The binder covered a patch of β-strands and neighboring loops on a cupin type-2 domain-containing protein from a Poribacteria bacterium, a surface where aromatic rings lay among acidic side chains. Every structure here was computed, and every verdict on binding was a prediction from a modeled interface, not a measurement.

Target sequence: MPIIHWRDAVTRPRGDDPDGFAKQFVNRDMGATKLQMHVSSISPGKRAHPPHKHVEEEIMYVLSGSGTMQIDEEFTEVGKDSATFLPSWVFHGIENTGDEMLTYMVILEPKREE

Starting antibody Fv: VH: QVQLVQSGAEVKKPGSSVKVSCKASGGSLFDLGVSWVRQAPGQGLEWMGWIMEVVEKTNYAQKFQGRVIITADESSNTAYMELNSLKSEDTAVYYCAKLSYVPSGIIGSKVYLALGIWGQGTMVTVSS VL: DIVLTQTPLSLPVSLGDQASISCRSSQSLEDEYGNSLLHWYLQKPGQSPKLLIYKASERASGVPDRFSGSGSGTDFTLKISRVEAEDLGVYFCSQNIKSYRTTFGAGTKLELK

Structure prediction before any mutation:
Amino acid sequence: MPIIHWRDAVTRPRGDDPDGFAKQFVNRDMGATKLQMHVSSISPGKRAHPPHKHVEEEIMYVLSGSGTMQIDEEFTEVGKDSATFLPSWVFHGIENTGDEMLTYMVILEPKREE
Amino acid sequence: QVQLVQSGAEVKKPGSSVKVSCKASGGSLFDLGVSWVRQAPGQGLEWMGWIMEVVEKTNYAQKFQGRVIITADESSNTAYMELNSLKSEDTAVYYCAKLSYVPSGIIGSKVYLALGIWGQGTMVTVSS
Amino acid sequence: DIVLTQTPLSLPVSLGDQASISCRSSQSLEDEYGNSLLHWYLQKPGQSPKLLIYKASERASGVPDRFSGSGSGTDFTLKISRVEAEDLGVYFCSQNIKSYRTTFGAGTKLELK
Repeated sequence: MPIIHWRDAVTRPRGDDPDGFAKQFVNRDMGATKLQMHVSSISPGKRAHPPHKHVEEEIMYVLSGSGTMQIDEEFTEVGKDSATFLPSWVFHGIENTGDEMLTYMVILEPKREE
Repeated sequence: QVQLVQSGAEVKKPGSSVKVSCKASGGSLFDLGVSWVRQAPGQGLEWMGWIMEVVEKTNYAQKFQGRVIITADESSNTAYMELNSLKSEDTAVYYCAKLSYVPSGIIGSKVYLALGIWGQGTMVTVSS
Repeated sequence: DIVLTQTPLSLPVSLGDQASISCRSSQSLEDEYGNSLLHWYLQKPGQSPKLLIYKASERASGVPDRFSGSGSGTDFTLKISRVEAEDLGVYFCSQNIKSYRTTFGAGTKLELK
């Protein structure tokens, strides 16, 4: 289905964060070849994963909450309506340094199937 | 709570090398980064460099460039500082310190880091 | 490198006195949002340094309110409203505005008269 509502999105847990989740909206299973989109939500003090890099260009858009975006050795405070462009092969990560859930949309090129 | 424990005191001869370890407990040492700072007897603090292992970056003070090597072993939660070609003026207490967030309070502004958690120090004595 | 000049280098006090320590930077420590990237550390005798004040005026966790920092640009001050015995030691100002490359002032020794 090309239209997926929030409550109907496949929801997966995030690491060791019991309140954290990722909701899948656009992926290879629906036939996407050039786009992937999911929404992640993480608890205060948490990250979805350690900082990492990849070939895929990525956009992160904060929907609610606040946190700290890391790009290489530079750190920036982000919150609702912050948009981040992440070029290929740049180390990046986001941490919830606020006091409520940090929820953000991730748009990127689809990853290779393993 | 993160705590940093450093290796024990060392006595070295001029021209040799020393490698000091800094192990964290109660949290990750490498979420942000680690700095090394030294203090000669009766003197002030002198920054040597930092490592941010997860993003594969290091930065060294000009004075120590070419003599200092800062490394990390993420699996053992340990950072190392190696100082080569030791001289008597390198006699000092060597500290590791974990970088900690210094919040801006302003969305879109830069977040800075400060030296929030310090190890107990390691005395290195260089004498003939 | 950014040079920090502390004055005085030695500050003899009696307990209960007010103390004031100055730090001057060779370059502005202001970011574009008005934050001052000047920090203060206290090293008590026989101990490791401990973060006391960050961003010129913000007290680190657990630091009593008798400590206050002020200043902006190139001129900064640390004040202790009523010196207690546990406040004795060496105070260092520090900056790391460019890529966390850190410099320290020479230190101010707060000691009993």

Numbering runs sequentially along each chain; binder residues carry VH or VL, and all others belong to the target. Initially, CDR-H3 ran along target F75 to G79, CDR-H2 met P51, D72, E73, F75 and F91, and CDR-H1 touched F75. Each trial mutated the incumbent, the best design so far.

Trial 1 combined VH L32->M in CDR-H1 with VH E56->L in CDR-H2, which lowered predicted affinity. The new side chains rested against target F75 and F91 respectively, like the old ones, so the contacts did not explain the loss.

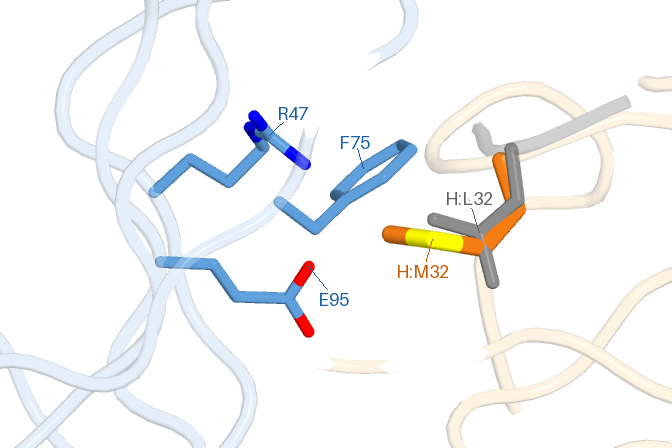
VH L32->M is shown with target R47, F75 and E95, with the old side chain gray, the new one orange and target residues blue. Only one of the repeated predictions is pictured each time, with dashes for its possible hydrogen bonds; the text follows the consensus of the predictions, so the two can differ.

In trial 2, with VH V55->I in CDR-H2, predicted recognition roughly equaled the incumbent's. Isoleucine kept target D72 and F91 and reached E73, but VH W50 and VH K57 lost their packing on that acidic loop, perhaps canceling the gain. The starting design stayed.

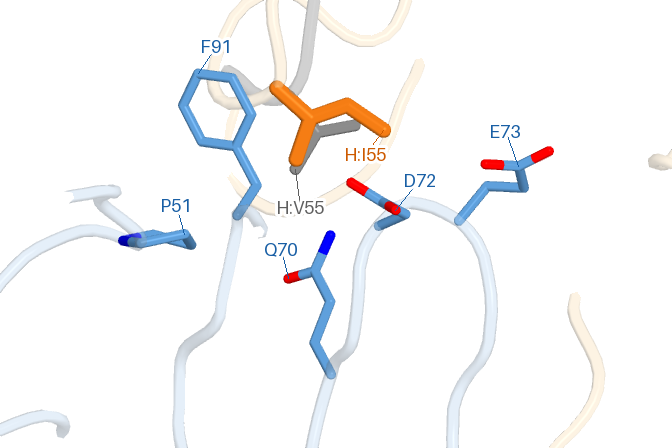
VH V55->I is shown with target D72, E73 and F91.

Trial 3, VH S109->R in CDR-H3, left the modeled complex about as stable and was not kept. Both residues hydrogen-bonded to target E77 backbone to backbone, and the added charge found no partner.

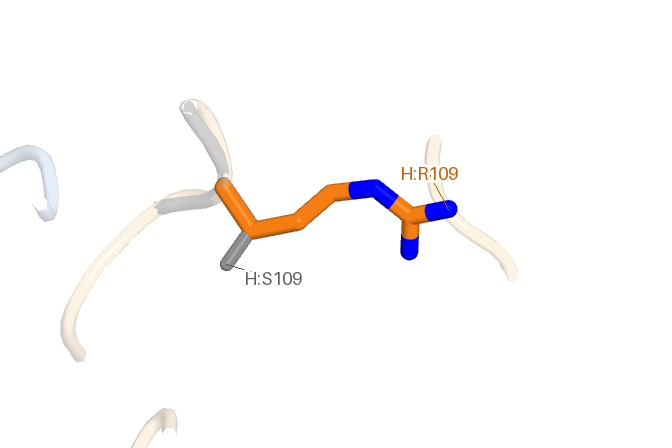
VH S109->R appears with no target residue near enough to draw.

With VH S109->A in trial 4, the binder was predicted to associate more readily. The backbone bond to target E77 persisted and VH K57 lost its packing on E73, so the contacts offered no clear reason for the gain. This variant became the incumbent.

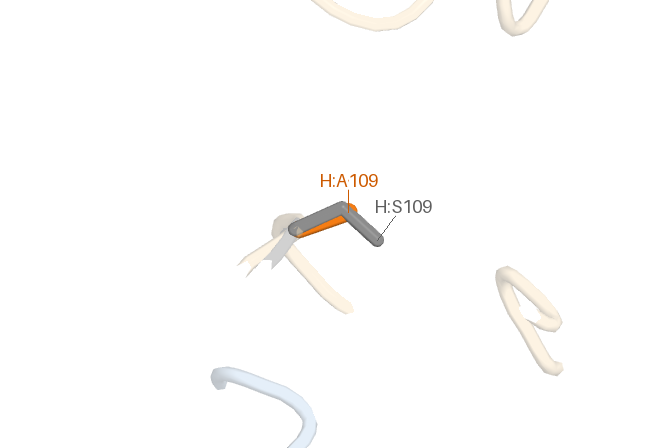
VH S109->A appears with no target residue within drawing range.

Once trial 5 introduced VH S104->T in CDR-H3 and VL S99->Y in CDR-L3, the binder was expected to bind much as before. Threonine preserved serine's hydroxyl and hydrogen bond to target E77, while tyrosine merely grazed E73 and E74 from a previously unengaged position. Neither was kept.

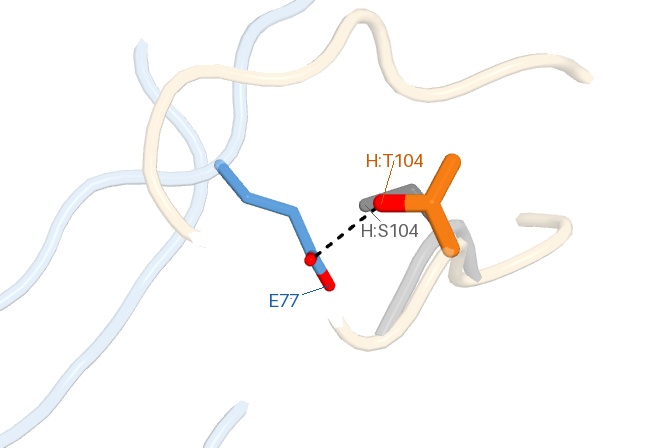
VH S104->T is shown beside target E77.

Trial 6 paired VH L32->Y with VH V54->M in CDR-H2 and underperformed the incumbent in predicted binding. Tyrosine stayed on target F75, and methionine added P50 to the existing P51 contact. Despite new polar contacts elsewhere, VH Y101 lost its packing on T68 and F75 and its hydrogen bond to E95, suggesting that the larger residues, singly or together, disturbed it.

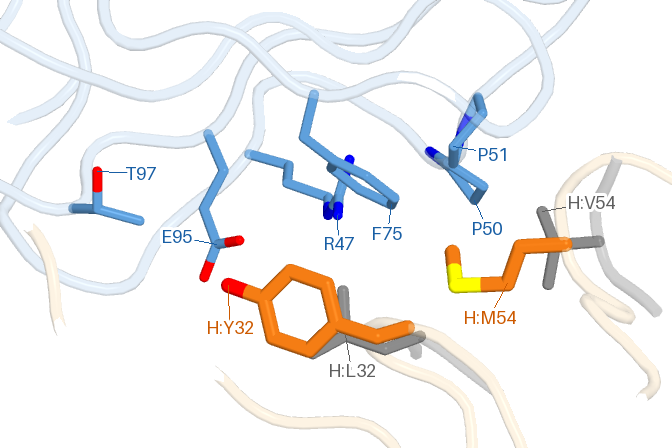
VH V54->M and VH L32->Y are shown with target P50, P51, F75 and E95.

Trial 7, VH V55->W with VH V111->L in CDR-H3, sharply lowered predicted affinity. VH V55 had nestled against target P51, D72 and F91, while VH V111 had touched T68 and F75 to E77 and bonded to F75's backbone. Neither replacement could be placed reliably, leaving crowding a plausible but unconfirmed cause.

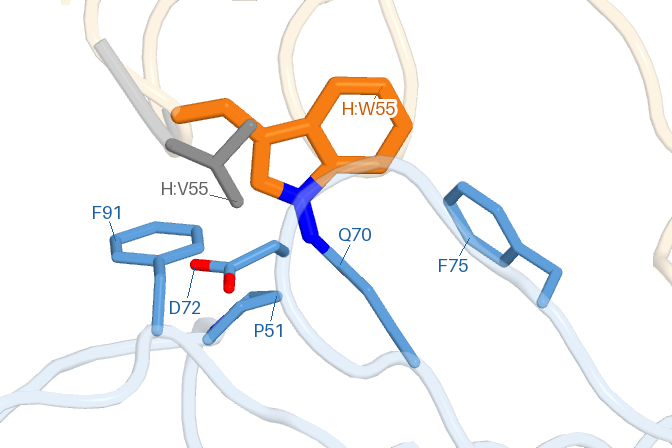
VH V55->W is shown with target P51, D72 and F91.

In trial 8, with VH I107->R in CDR-H3, predicted recognition was far poorer. Isoleucine had lain against target V78 and G79. Arginine kept G79 and bonded to the backbone of K80 but gave up V78, suggesting that nonpolar packing was worth more here than a hydrogen bond.

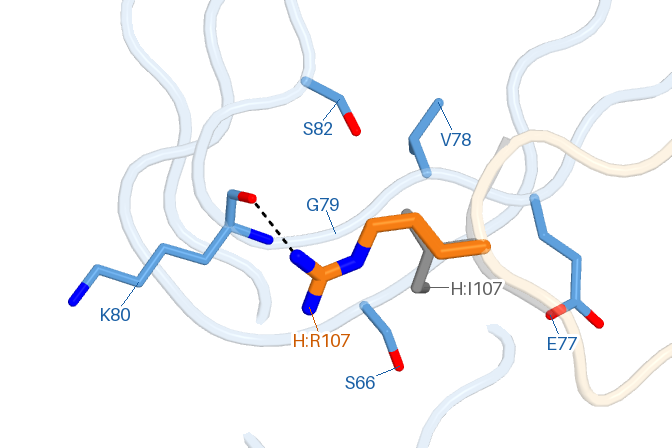
VH I107->R is shown with target V78, G79 and K80.

Trial 9, VH G105->S with VH G108->Y, greatly destabilized the modeled complex. Both CDR-H3 glycines had made backbone hydrogen bonds to target E77, and the placement of their replacements was uncertain. Glycine permits turns that other residues resist, and the loop may have needed that freedom at either site.

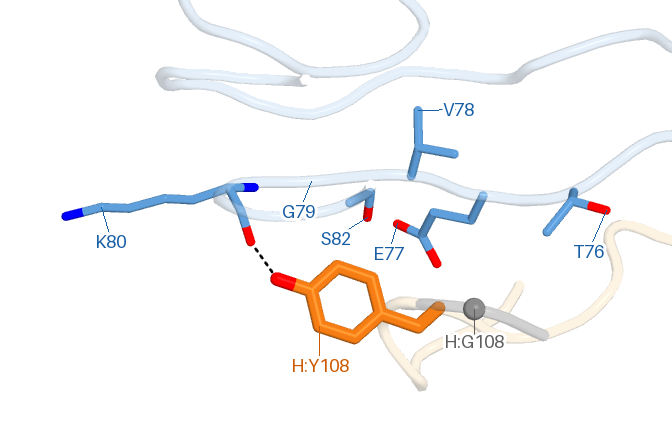
VH G108->Y is shown with target T76, E77 and V78.

With VH P103->F and VH I106->K in trial 10, the binder was predicted to associate more readily. Where proline had made no lasting contact, phenylalanine lay against target E77 and T97, and its CDR-H3 neighbor VH S104 gained a backbone bond to E77. Lysine, like isoleucine, only brushed E77. The ring seemed the likelier contributor, though this trial could not separate them. Both entered the incumbent.

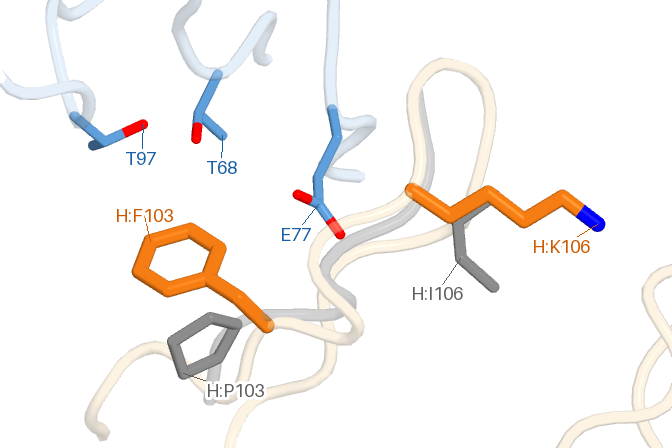
VH P103->F and VH I106->K are shown with target T68, E77 and T97.

Once trial 11 introduced VH Y101->R in CDR-H3 and VL S99->G, the binder was expected to bind far more loosely. Tyrosine had covered target T68, F75, E95 and T97 and hydrogen-bonded to E95. Arginine formed a salt bridge with E95 but lost that packing and brought positive charge near target R47, probably a poor exchange. The VL position remained unengaged.

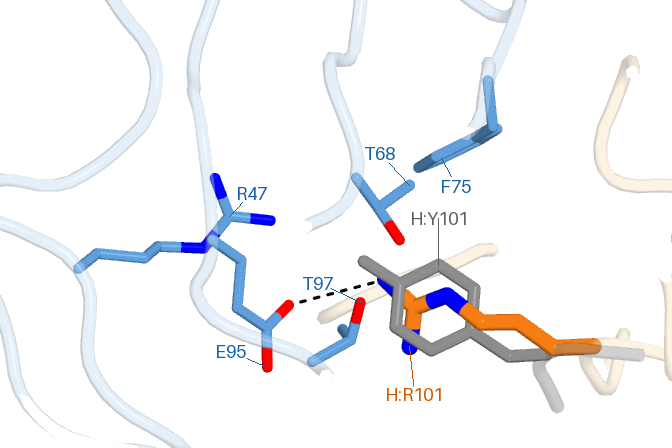
VH Y101->R is shown with target R47, F75 and E95.

Trial 12 paired VH V54->I with VH Y101->R and fell far short of the incumbent in predicted binding. Isoleucine kept valine's contact with target P51, while arginine again traded packing for a salt bridge beside R47. Two large losses with different companions pointed to the shared arginine.

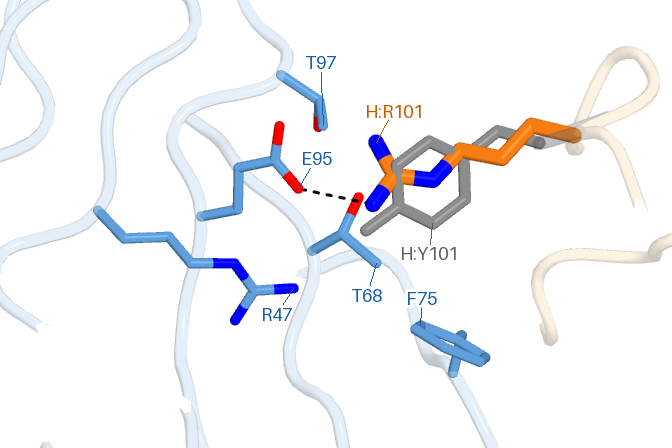
VH Y101->R is shown among target R47, T68, E95 and T97.

Trial 13, the reversion VH F103->P, sharply lowered predicted affinity. Packing on target E77 and T97 vanished, along with the VH S104 backbone bond and VH M52's contact with F75, and new contacts with E73 and R47 did not compensate. Because VH K106 remained, this trial isolated the value of phenylalanine.

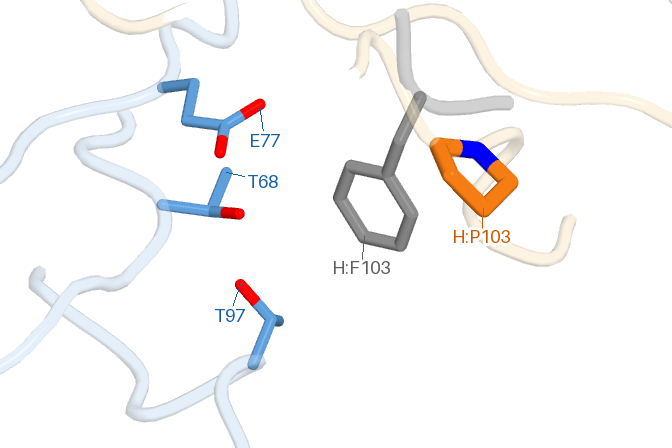
VH F103->P is shown with target T68, E77 and T97.

In trial 14, with VH L32->Y and VH Y101->H, predicted recognition was far poorer. VH Y32 still touched target F75, but the smaller histidine ring held none of VH Y101's contacts, and VH E56 lost a salt bridge to K53. Histidine was the likelier cause, although VH L32->Y had also featured in an earlier loss.

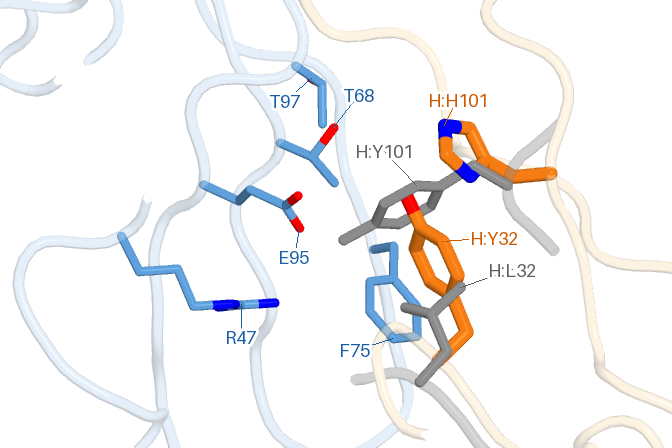
VH Y101->H and VH L32->Y are shown with target R47, F75 and E95.

Trial 15, VH V34->A in CDR-H1, left modeled stability essentially unchanged and was not kept. Neither residue steadily touched the target. Hydrogen bonds appeared from VH D31 to target R47 and from VL Y100 to E73, without evident benefit.

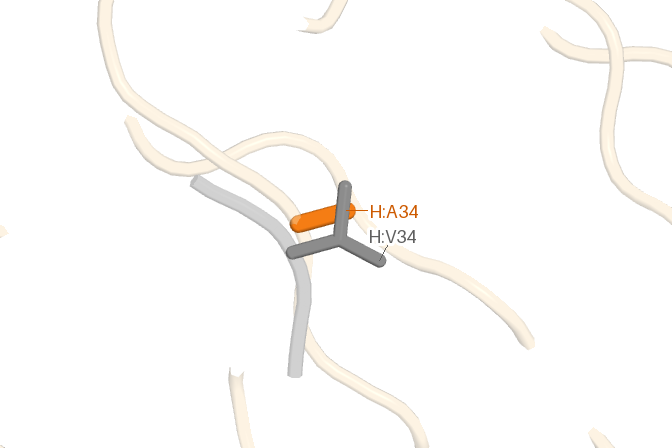
VH V34->A appears with no target residue close enough to show.

With VH V111->K in trial 16, the binder was predicted to associate much less readily. Lysine retained valine's contacts along target F75 to E77 and added a hydrogen bond to T68 and a salt bridge to E77. However, VH W50, VH M52 and VH Y101 lost packing on E73, F75 and E95 respectively, suggesting that the long, charged side chain unsettled the surrounding interface.

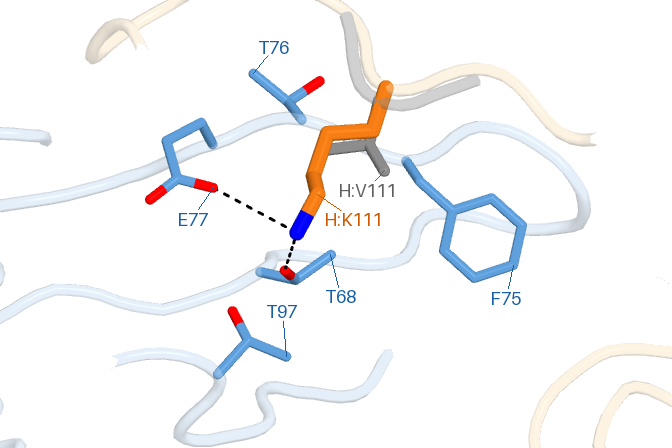
VH V111->K is shown with target T68, F75 and E77.

Once trial 17 introduced VH G108->D and VH K110->F in CDR-H3, the binder was expected to bind far more loosely. Aspartate kept the backbone bond to target E77, while phenylalanine replaced a salt bridge to E74 with glancing contacts on E74 to T76. Both made the loop more negative against an acidic strand, and either could have contributed.

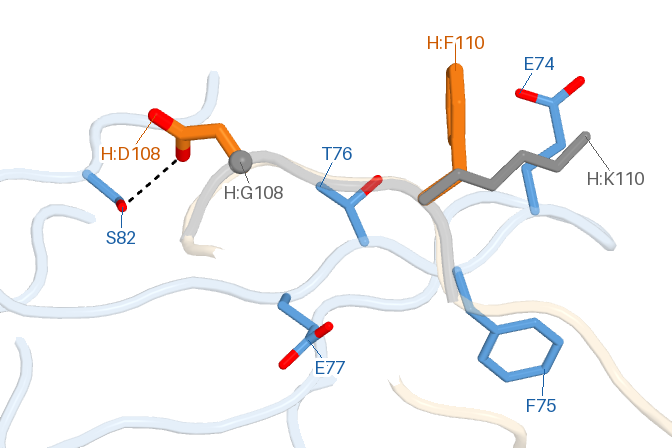
VH G108->D and VH K110->F are shown with target E74, T76 and E77.

The best design overall came from trial 10. It carried VH P103->F, VH I106->K and VH S109->A and was predicted to bind far better than the starting Fv.

Final design: VH: QVQLVQSGAEVKKPGSSVKVSCKASGGSLFDLGVSWVRQAPGQGLEWMGWIMEVVEKTNYAQKFQGRVIITADESSNTAYMELNSLKSEDTAVYYCAKLSYVFSGKIGAKVYLALGIWGQGTMVTVSS VL: DIVLTQTPLSLPVSLGDQASISCRSSQSLEDEYGNSLLHWYLQKPGQSPKLLIYKASERASGVPDRFSGSGSGTDFTLKISRVEAEDLGVYFCSQNIKSYRTTFGAGTKLELK

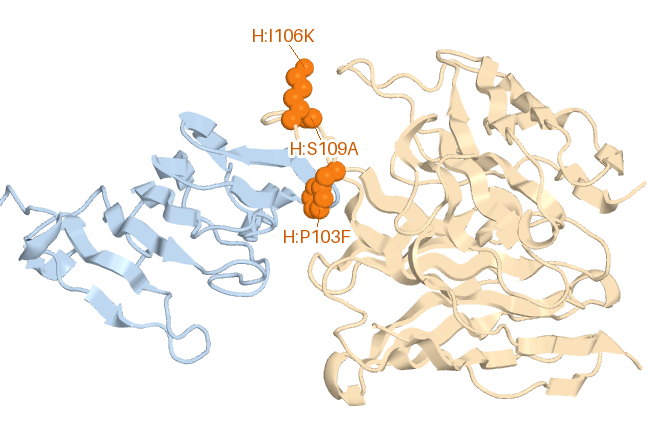
The final complex is shown with the target pale blue, the binder pale orange and side chains that differ from the start as orange spheres.

The predictions favored a CDR-H3 whose backbone bonded to target F75 and E77, supported by close packing: tyrosine at VH 101, phenylalanine at VH 103, nonpolar isoleucine at VH 107 and compact valine at VH 111. Alanine was preferred at VH 109, for unclear reasons. Paired mutations gave less certain support for glycines at VH 105 and VH 108, lysine at VH 110 opposite target E74, and modest aliphatic side chains at VH 32, VH 54 and VH 55.

They disfavored positive charges at VH 101, VH 107 and VH 111 and, more tentatively, bulky rings at VH 32, VH 55 and VH 108. Even on this acidic surface, a new salt bridge did not improve predicted binding when it came at the expense of packing.